# Fitting a minibinder to a mixed aromatic and charged surface

A surface that mixes oily side chains with charged ones poses a chemical problem: a binder must cover the nonpolar parts without leaving the charges stranded, cut off from both water and a partner. The site on the Suppressor of fused-like domain-containing protein from Catonella morbi was such a surface. All structures and outcomes described here were computed predictions, and none was measured in an experiment.

Target sequence: MKAGIMIKIEKHERYSTMVEKFEGMKFVINLPLDWKLDETSLKSSEWNWPVKLLEEIQEFIKLGKITAEEGGIFEKEGGETLSYDTKLTGFILFKPVLQGSDKDSLQLIPLYKEEISFARRLGWRRLRNMFKYLTPEELNLISTDRYNIITDIDGRRNSF

Starting minibinder, 71 residues: QKFTTKERREIRRIFVYIYQYLERNGLANNMEKLDEFFDEIFEVLPDDDELGLLFDDDDDDDDRRRRRRRR

Modelled complex:
């Protein structure tokens, strides 16, 4: 954990929440219970990228790379992904869905480049509306392969 | 009447397609009308409130297992 950054992990019955407070705001990421957070796993980018987003968001705000309000978008440069094992390339800040106190809380929702483009061209509120059709699990929990709401659904069919 | 997960995803995909079409053709007034239509359709769809976390996937696929995100 970087100096001056405090991330708390709250375990709930069916998910975990990482919370960071910064300048009167709370930033939240929700993780499935099987997301690995042990010290060894967090040395790998496969598991550490959500923690790194929280560690880095203060700097992104200070540098003006994202606005600290609902609809704020961060995107990696040059099409870079958030980790080697996902095609997610950035995130958006939404009002949290799973927490009881939401006045100054913002949840980081990782996005694909197509979703970011949609939000920038058509407005983040329309993206949020499209997300209303996701299941609560798909919307709220970190995943490397979440359903991409912009690309064709046929490419997302599970073989199971 | 309750829609399956597949049906909800299909309805959403249609909205995405139409929004992108309207944006590409500069039809801003039509996008606002689509916003109003979305609100009307969304209100009549099955409850999409934040129910916490799903315990099981209830779609009508043959496989009743929940989707896995990590291996």
């Amino acid at each position: 954990m970087k100096a001056g950054i405090m991330i708390k992990i709250e375990k709930h019955e069916r998910y975990s929440t990482m919370v960071e407070k910064f300048e009167g705001m709370k930033f939240v990421i929700n993780l499935p219970l099987d997301w690995k957070l042990d010290e060894t796993s967090l040395k790998s980018s496969e598991w550490n990228w959500p923690v790194k987003l929280l560690e880095e968001i203060q700097e992104f705000i200070k540098l003006g790379k994202i606005t600290a309000e609902e609809g704020g978008i961060f995107e990696k440069e040059g099409g870079e992904t958030l980790s080697y094992d996902t095609k997610l390339t950035g995130f958006i800040l939404f009002k949290p869905v799973l927490q009881g106190s939401d006045k100054d809380s913002l949840q980081l929702i990782p996005l694909y480049k197509e979703e970011i483009s949609f939000a920038r061209r058509l407005g983040w509120r329309r993206l949020r509306n499209m997300f209303k059709y996701l299941t609560p699990e798909e919307l709220n929990l970190i995943s490397t392969d979440r359903y991409n709401i912009i690309t064709d659904i046929d490419g997302r069919r599970n073989s199971f | 009447q309750k829609f399956t997960t597949k049906e909800r995803r299909e309805i959403r995909r249609i909205f995405v397609y139409i929004y992108q079409y309207l944006e590409r053709n500069g039809l801003a007034n039509n996008m606002e009308k689509l916003d109003e239509f979305f609100d009307e359709i969304f209100e009549v769809l099955p409850d999409d409130d934040e129910l916490g976390l799903l315990f099981d996937d209830d779609d009508d696929d043959d496989d009743r297992r929940r989707r896995r995100r990590r291996r």

The binder's first helix lay against target F118, L122, M130, Y133 and Y147, while its second helix met target residues from L122 to Y133. A long loop followed. Each candidate added mutations to the running best and was compared with it.

## The first helix and its surroundings

Candidate 1, E23R+D49W+L53D+F55P, scored below the starting design. Binder E23 had rested against target R121 and L122, so an arginine there may have introduced charge repulsion. The mutated loop residues had lacked steady contacts, and with no reliable placement for the new binder, the cause stayed uncertain.

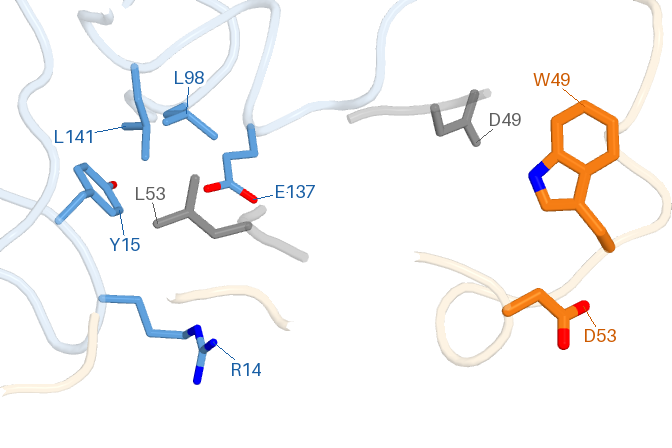
D49W and L53D are overlaid on the earlier pose near target R14, L98 and E137, with old side chains gray, new ones orange and target residues blue. Dashes in these pictures mark polar contacts in a single prediction; the description keeps to bonds found in a majority of the models.

Candidate 2, R9K+R13H+Y19R+D63S, was predicted to be very harmful. Binder R9 had formed a salt bridge with target E138, binder R13 had touched target I153, and binder Y19 had nestled among target F118, L122, R126 and M130. No dependable complex emerged, perhaps partly because arginine suited that largely nonpolar patch poorly.

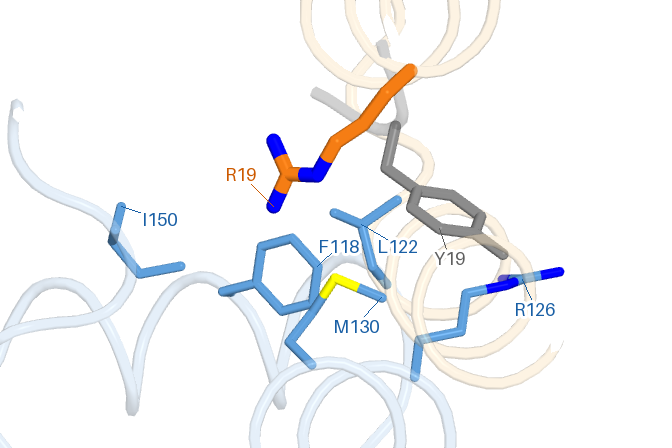
Y19R is overlaid on the earlier pose among target F118, L122, R126 and M130.

Candidate 3, R8I+Q20E+F38M+E50W, was expected to be a weaker binder. Binder I8 and M38 kept their predecessors' partners, E20 added a salt bridge to target R121, and W50 reached target V97 and P136. However, the binder shifted and its Y19 left target L122. Added contacts did not guarantee a better fit.

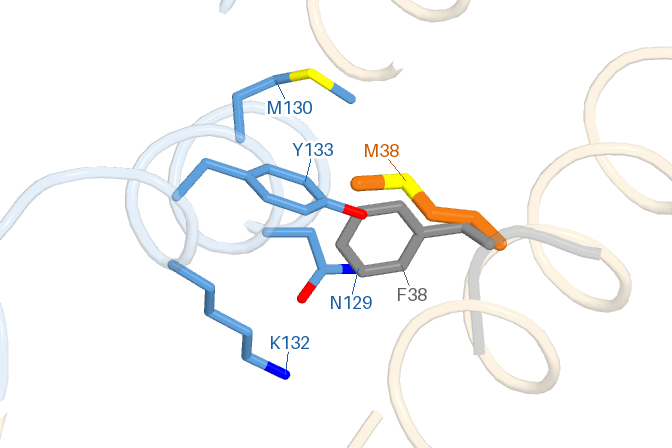
F38M is shown beside target N129, M130, K132 and Y133.

Candidate 4, R12A+Q20I, scored above the starting design and became the running best. Binder R12 had hydrogen-bonded to target Y147 and the backbone of I149; alanine gave up those bonds but still touched target Y133 and I149. Binder I20 kept target F118 and added N158 and F160. Less bulk at position 12 may have let the helix settle differently, or the nonpolar isoleucine may have helped.

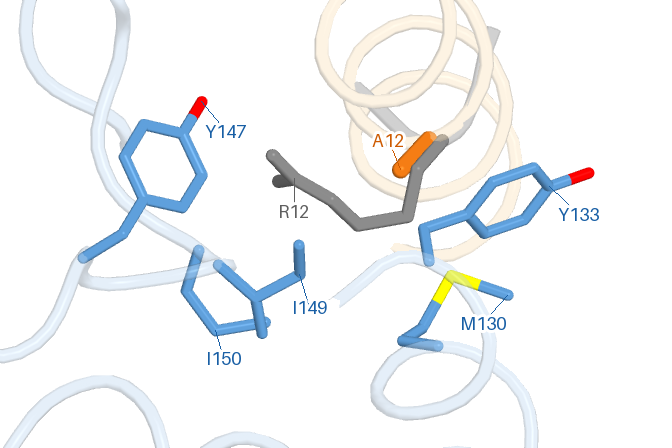
R12A is shown with target M130, Y133, Y147 and I149.

Candidate 5, V16L+Y19E+F38N+L54S, scored far below the new running best. Binder V16, Y19 and F38 had all leaned on target M130, while binder L54 touched target E137. The binder could no longer be placed reliably. Trading aromatic rings for smaller polar groups probably stripped away nonpolar packing.

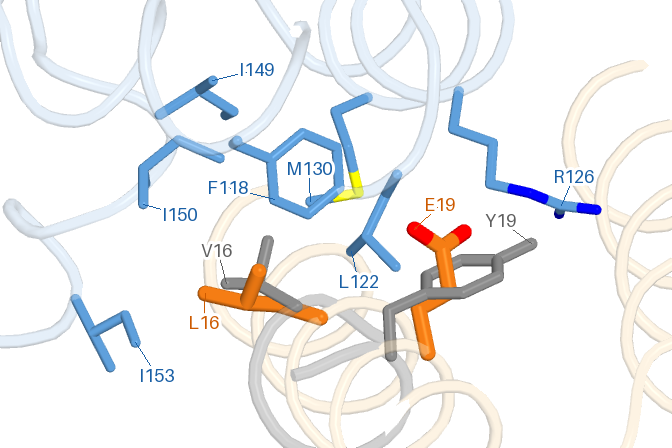
V16L and Y19E are shown near target F118, L122, M130 and I150.

Candidate 6, R9D+Y19M, was expected to be a much weaker binder. Aspartate put a negative charge where binder R9 had paired with target E138, and methionine removed the ring beside target F118 and L122. Either could explain why no convincing bound arrangement appeared.

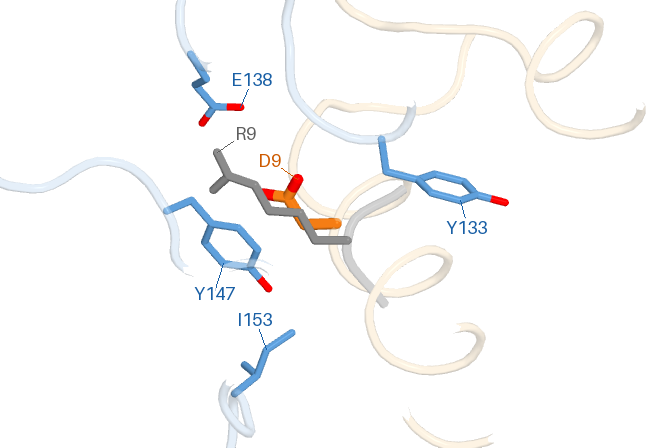
R9D is overlaid on the earlier pose near target E138 and Y147.

Candidate 7, E10K+I20N, was predicted to be very harmful. Binder E10 had no steady partner, whereas I20 had covered target F118, N158 and F160. The new complex was uncertain, but short, polar asparagine may have matched those rings poorly, and the charge reversal could also have mattered.

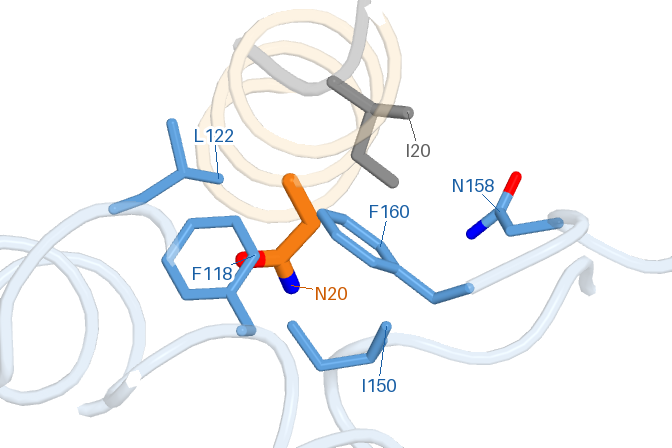
I20N is overlaid on the earlier pose beside target F118, N158 and F160.

Candidate 8, Y19F+D49W, scored far below the running best. Binder position 19 lost only a hydroxyl, while loop residue D49, which had grazed target P136, became a bulky aromatic. No trustworthy pose resulted. The hydroxyl may have mattered, but D49W had also appeared in candidate 1 and remained a suspect.

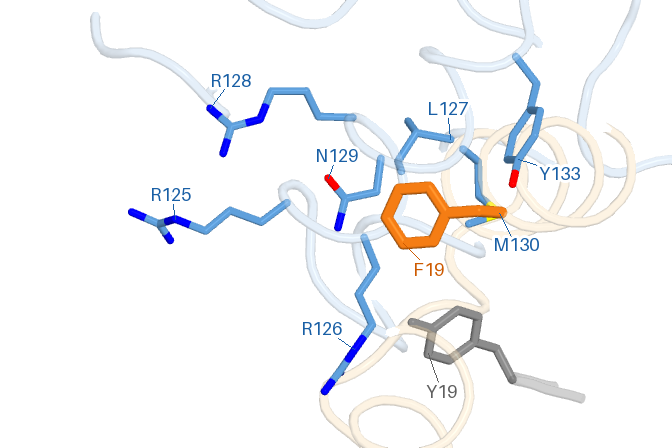
Y19F is overlaid on the earlier pose near target R126, N129 and M130.

Candidate 9, R9V+M31K, was expected to bind much more weakly. Valine could not reproduce binder R9's salt bridge to target E138, and lysine brought a positive charge where binder M31 had touched target R126. Both were plausible costs, although the binding geometry was unresolved.

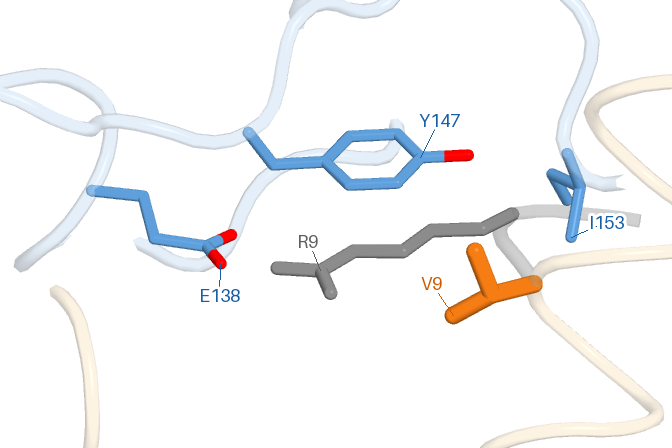
R9V is overlaid on the earlier pose with target E138, Y147 and I153.

## Around target K132 and Y133

Candidate 10, R8K+I41V, was predicted to be helpful and was carried forward. Binder K8 stayed against target Y133 but lacked arginine's hydrogen bond to the target K132 backbone. In the second helix, binder V41 only brushed target Y133, as isoleucine had. The binder moved, but these contacts did not explain the gain.

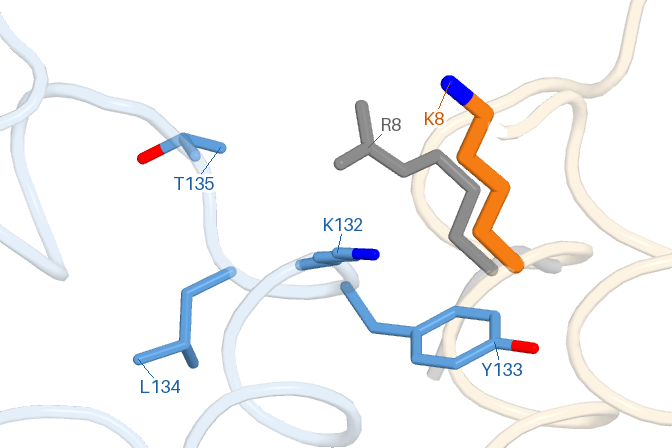
R8K is shown beside target K132, Y133, L134 and T135.

Candidate 11, K8R+I20H+F42Y+L51T, scored above candidate 10 and replaced it as the running best. Binder Y42 kept a ring against target Y133, touched target K132 and hydrogen-bonded to its backbone. Binder H20 still met target F118, the restored R8 only grazed target Y133, and T51 had no steady partner. Binder L53 also reached target E137 as the pose changed. The new hydrogen bond was an attractive explanation, though F42Y was never isolated.

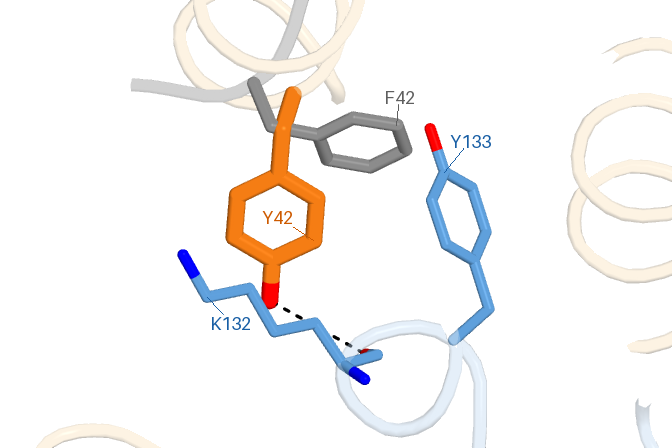
F42Y is shown with target K132 and Y133.

Candidate 12, F38P+Y42K+D60M+D63Y, was predicted to be severely harmful. It removed the second helix's rings from target Y133 and introduced proline, which tends to disrupt helices. No reliable complex remained. Binder D60 and D63 had lacked steady contacts, making the helix mutations the likelier cause.

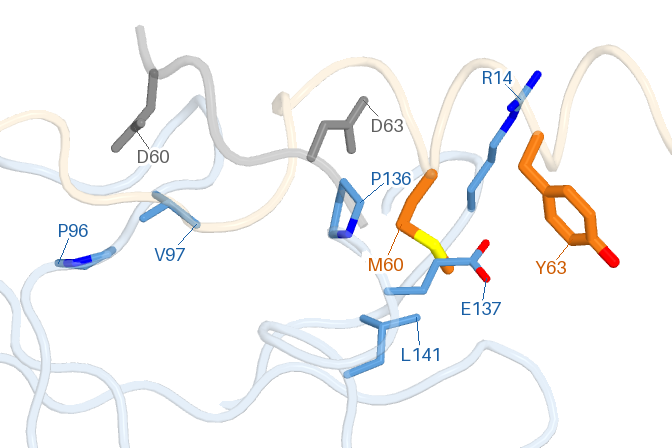
D63Y and D60M are overlaid on the earlier pose near target R14, V97, P136 and E137.

Candidate 13, I11S+R64Q, scored below the running best. Binder S11 kept touching target Y133 and added a hydrogen bond to it, while position 64 stayed unengaged. In the shifted pose, binder R8 bonded to the target K132 backbone and binder I14 met target F160, but binder Y42 slipped off target Y133. The additions apparently did not repay the reduced nonpolar cover on that ring.

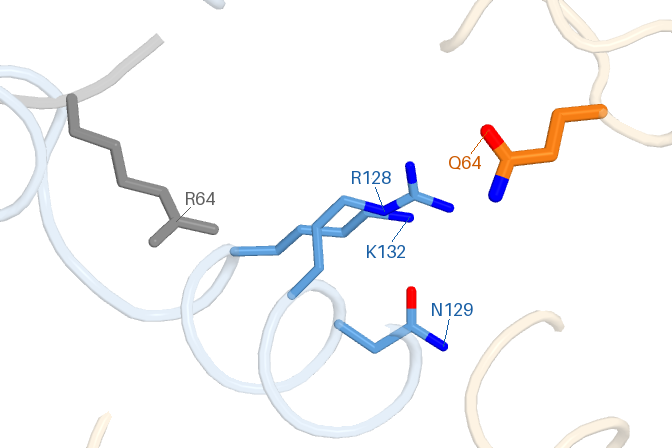
R64Q is shown near target R128, N129 and K132, with the old binder overlaid on the new pose.

## The target loop around Y147

Candidate 14, R13Q+D60E+D63E+R65Y, was expected to be a far weaker binder. Binder Q13 preserved a hydrogen bond to target Y147 but, being neutral, lost the salt bridge to target D152. Binder Y42 also lost its backbone bond to target K132. The mutated loop positions remained unengaged, which suggested that R13 had helped hold the binder's orientation.

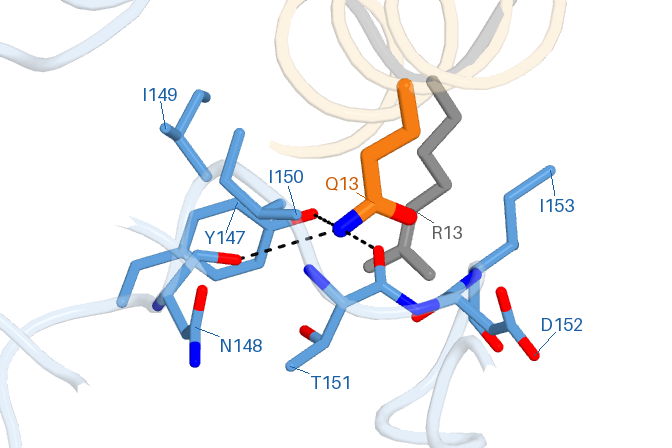
R13Q is shown beside target Y147, I149, D152 and I153.

## The second helix, facing target L122 to Y133

Candidate 15, F38Y+R65Q, was predicted to be harmful. Binder Y38 retained contact with target N129, M130 and Y133 and added a hydrogen bond to the N129 backbone; binder Q65 had no steady partner. Meanwhile, the bond from binder Y42 to target K132 disappeared. Satisfying the new hydroxyl may have pulled the helix out of position.

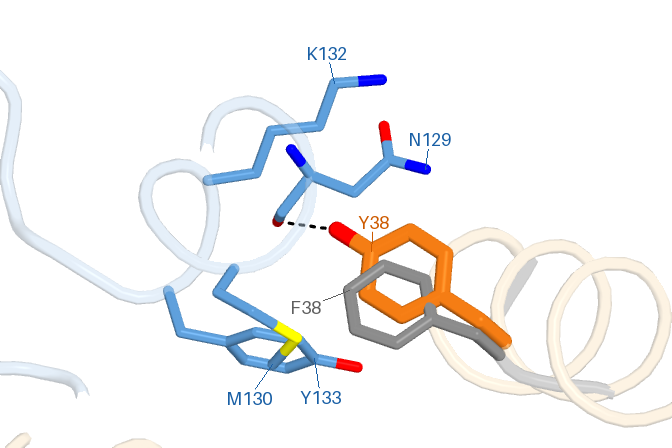
F38Y is shown with target N129, M130, K132 and Y133.

Candidate 16, F38A+L45I, scored far below the running best. Binder A38 lost the ring's partners and only brushed target L122, while binder I45 left target Y133 and grazed N129. Binder V16 gained target F118, but binder Y42 lost its backbone bond and L53 left target E137. Removing the ring probably deprived the helix of a broad support.

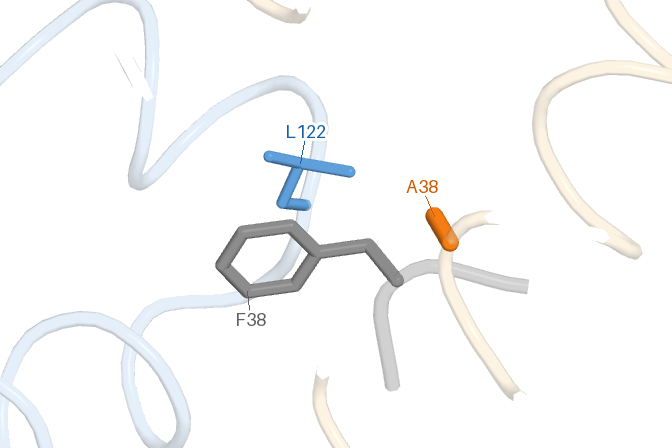
F38A is shown near target L122, with the old binder overlaid on the new pose.

Candidate 17, V16A+F38D, was expected to bind far more weakly. Both binder positions lost target M130, although A16 kept target I150 and D38 hydrogen-bonded to target Y133. New contacts from binder R13, T51 and L53 apparently could not replace that central nonpolar packing.

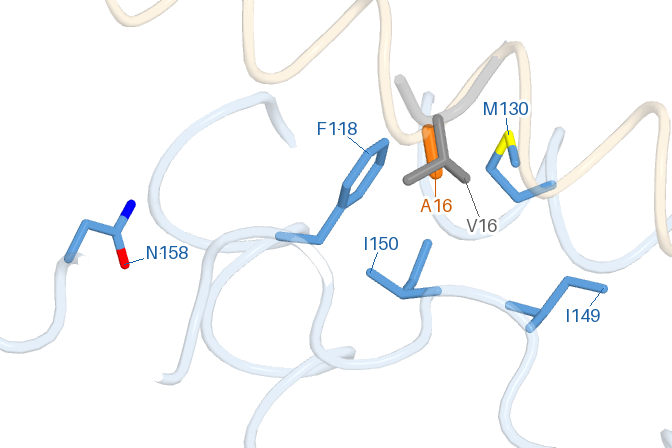
V16A is shown among target F118, M130, I149 and I150.

Candidate 18, K6E+M31L, was predicted to be helpful and became the running best. Binder position 6 had no steady contact before or after, and L31 kept target L122 while releasing R126. As the pose adjusted, binder Y19 regained target M130 and the binder F55 backbone bonded to target R14, though binder L53 left target E137. Leucine may have seated the helix better, or glutamate may have eased repulsion within the arginine-rich first helix.

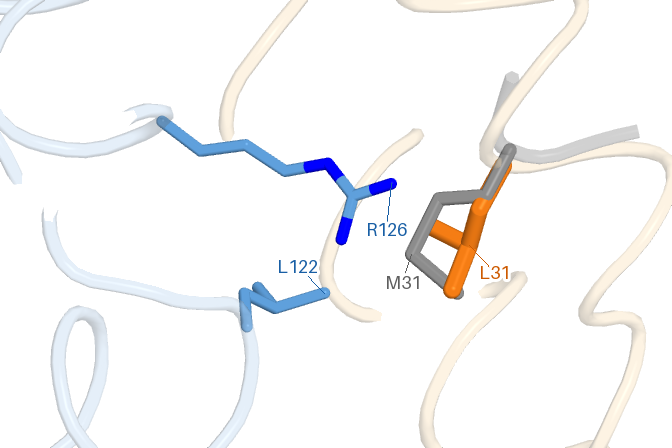
M31L is shown beside target L122 and R126.

## The whole interface

Candidate 18 was the best design overall and scored far above the start. It carried K6E+R12A+Q20H+M31L+I41V+F42Y+L51T, with binder position 8 back at arginine.

Final sequence: QKFTTEERREIARIFVYIYHYLERNGLANNLEKLDEFFDEVYEVLPDDDETGLLFDDDDDDDDRRRRRRRR

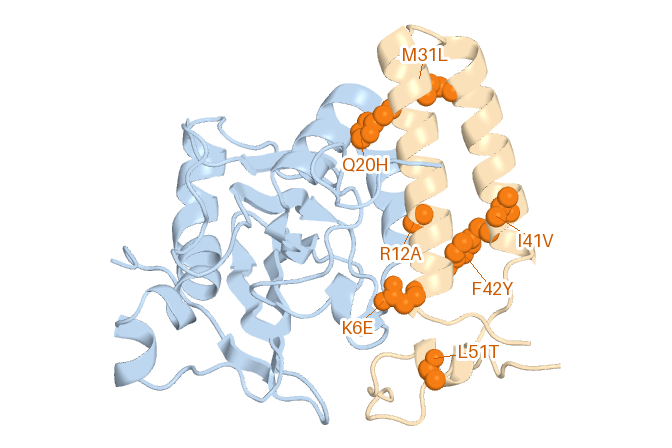
The final complex is shown with the target pale blue, the binder pale orange and side chains that differ from the start as orange spheres.

Because mutations always came in groups, preferences at single positions remained inferences. The predictions favored a nonpolar center: binder F15, V16, Y19 and F38 around target M130, and binder I11, Y42 and L45 around target Y133. They also favored small alanine at binder position 12, isoleucine or histidine at 20 against target F118, and leucine at 31 against target L122.

Around that center, the favored design paired binder R9 with target E138, binder R13 with target Y147, and binder E23 and D35 with target R121 and R126, respectively. Tyrosine at binder position 42 supplied both a ring and a hydrogen bond to the target backbone.

The predictions argued against replacing binder R9, R13, Y19 or F38, even with similar residues, and against bringing like charges together. Above all, they favored keeping the central nonpolar packing over trading it for an extra hydrogen bond.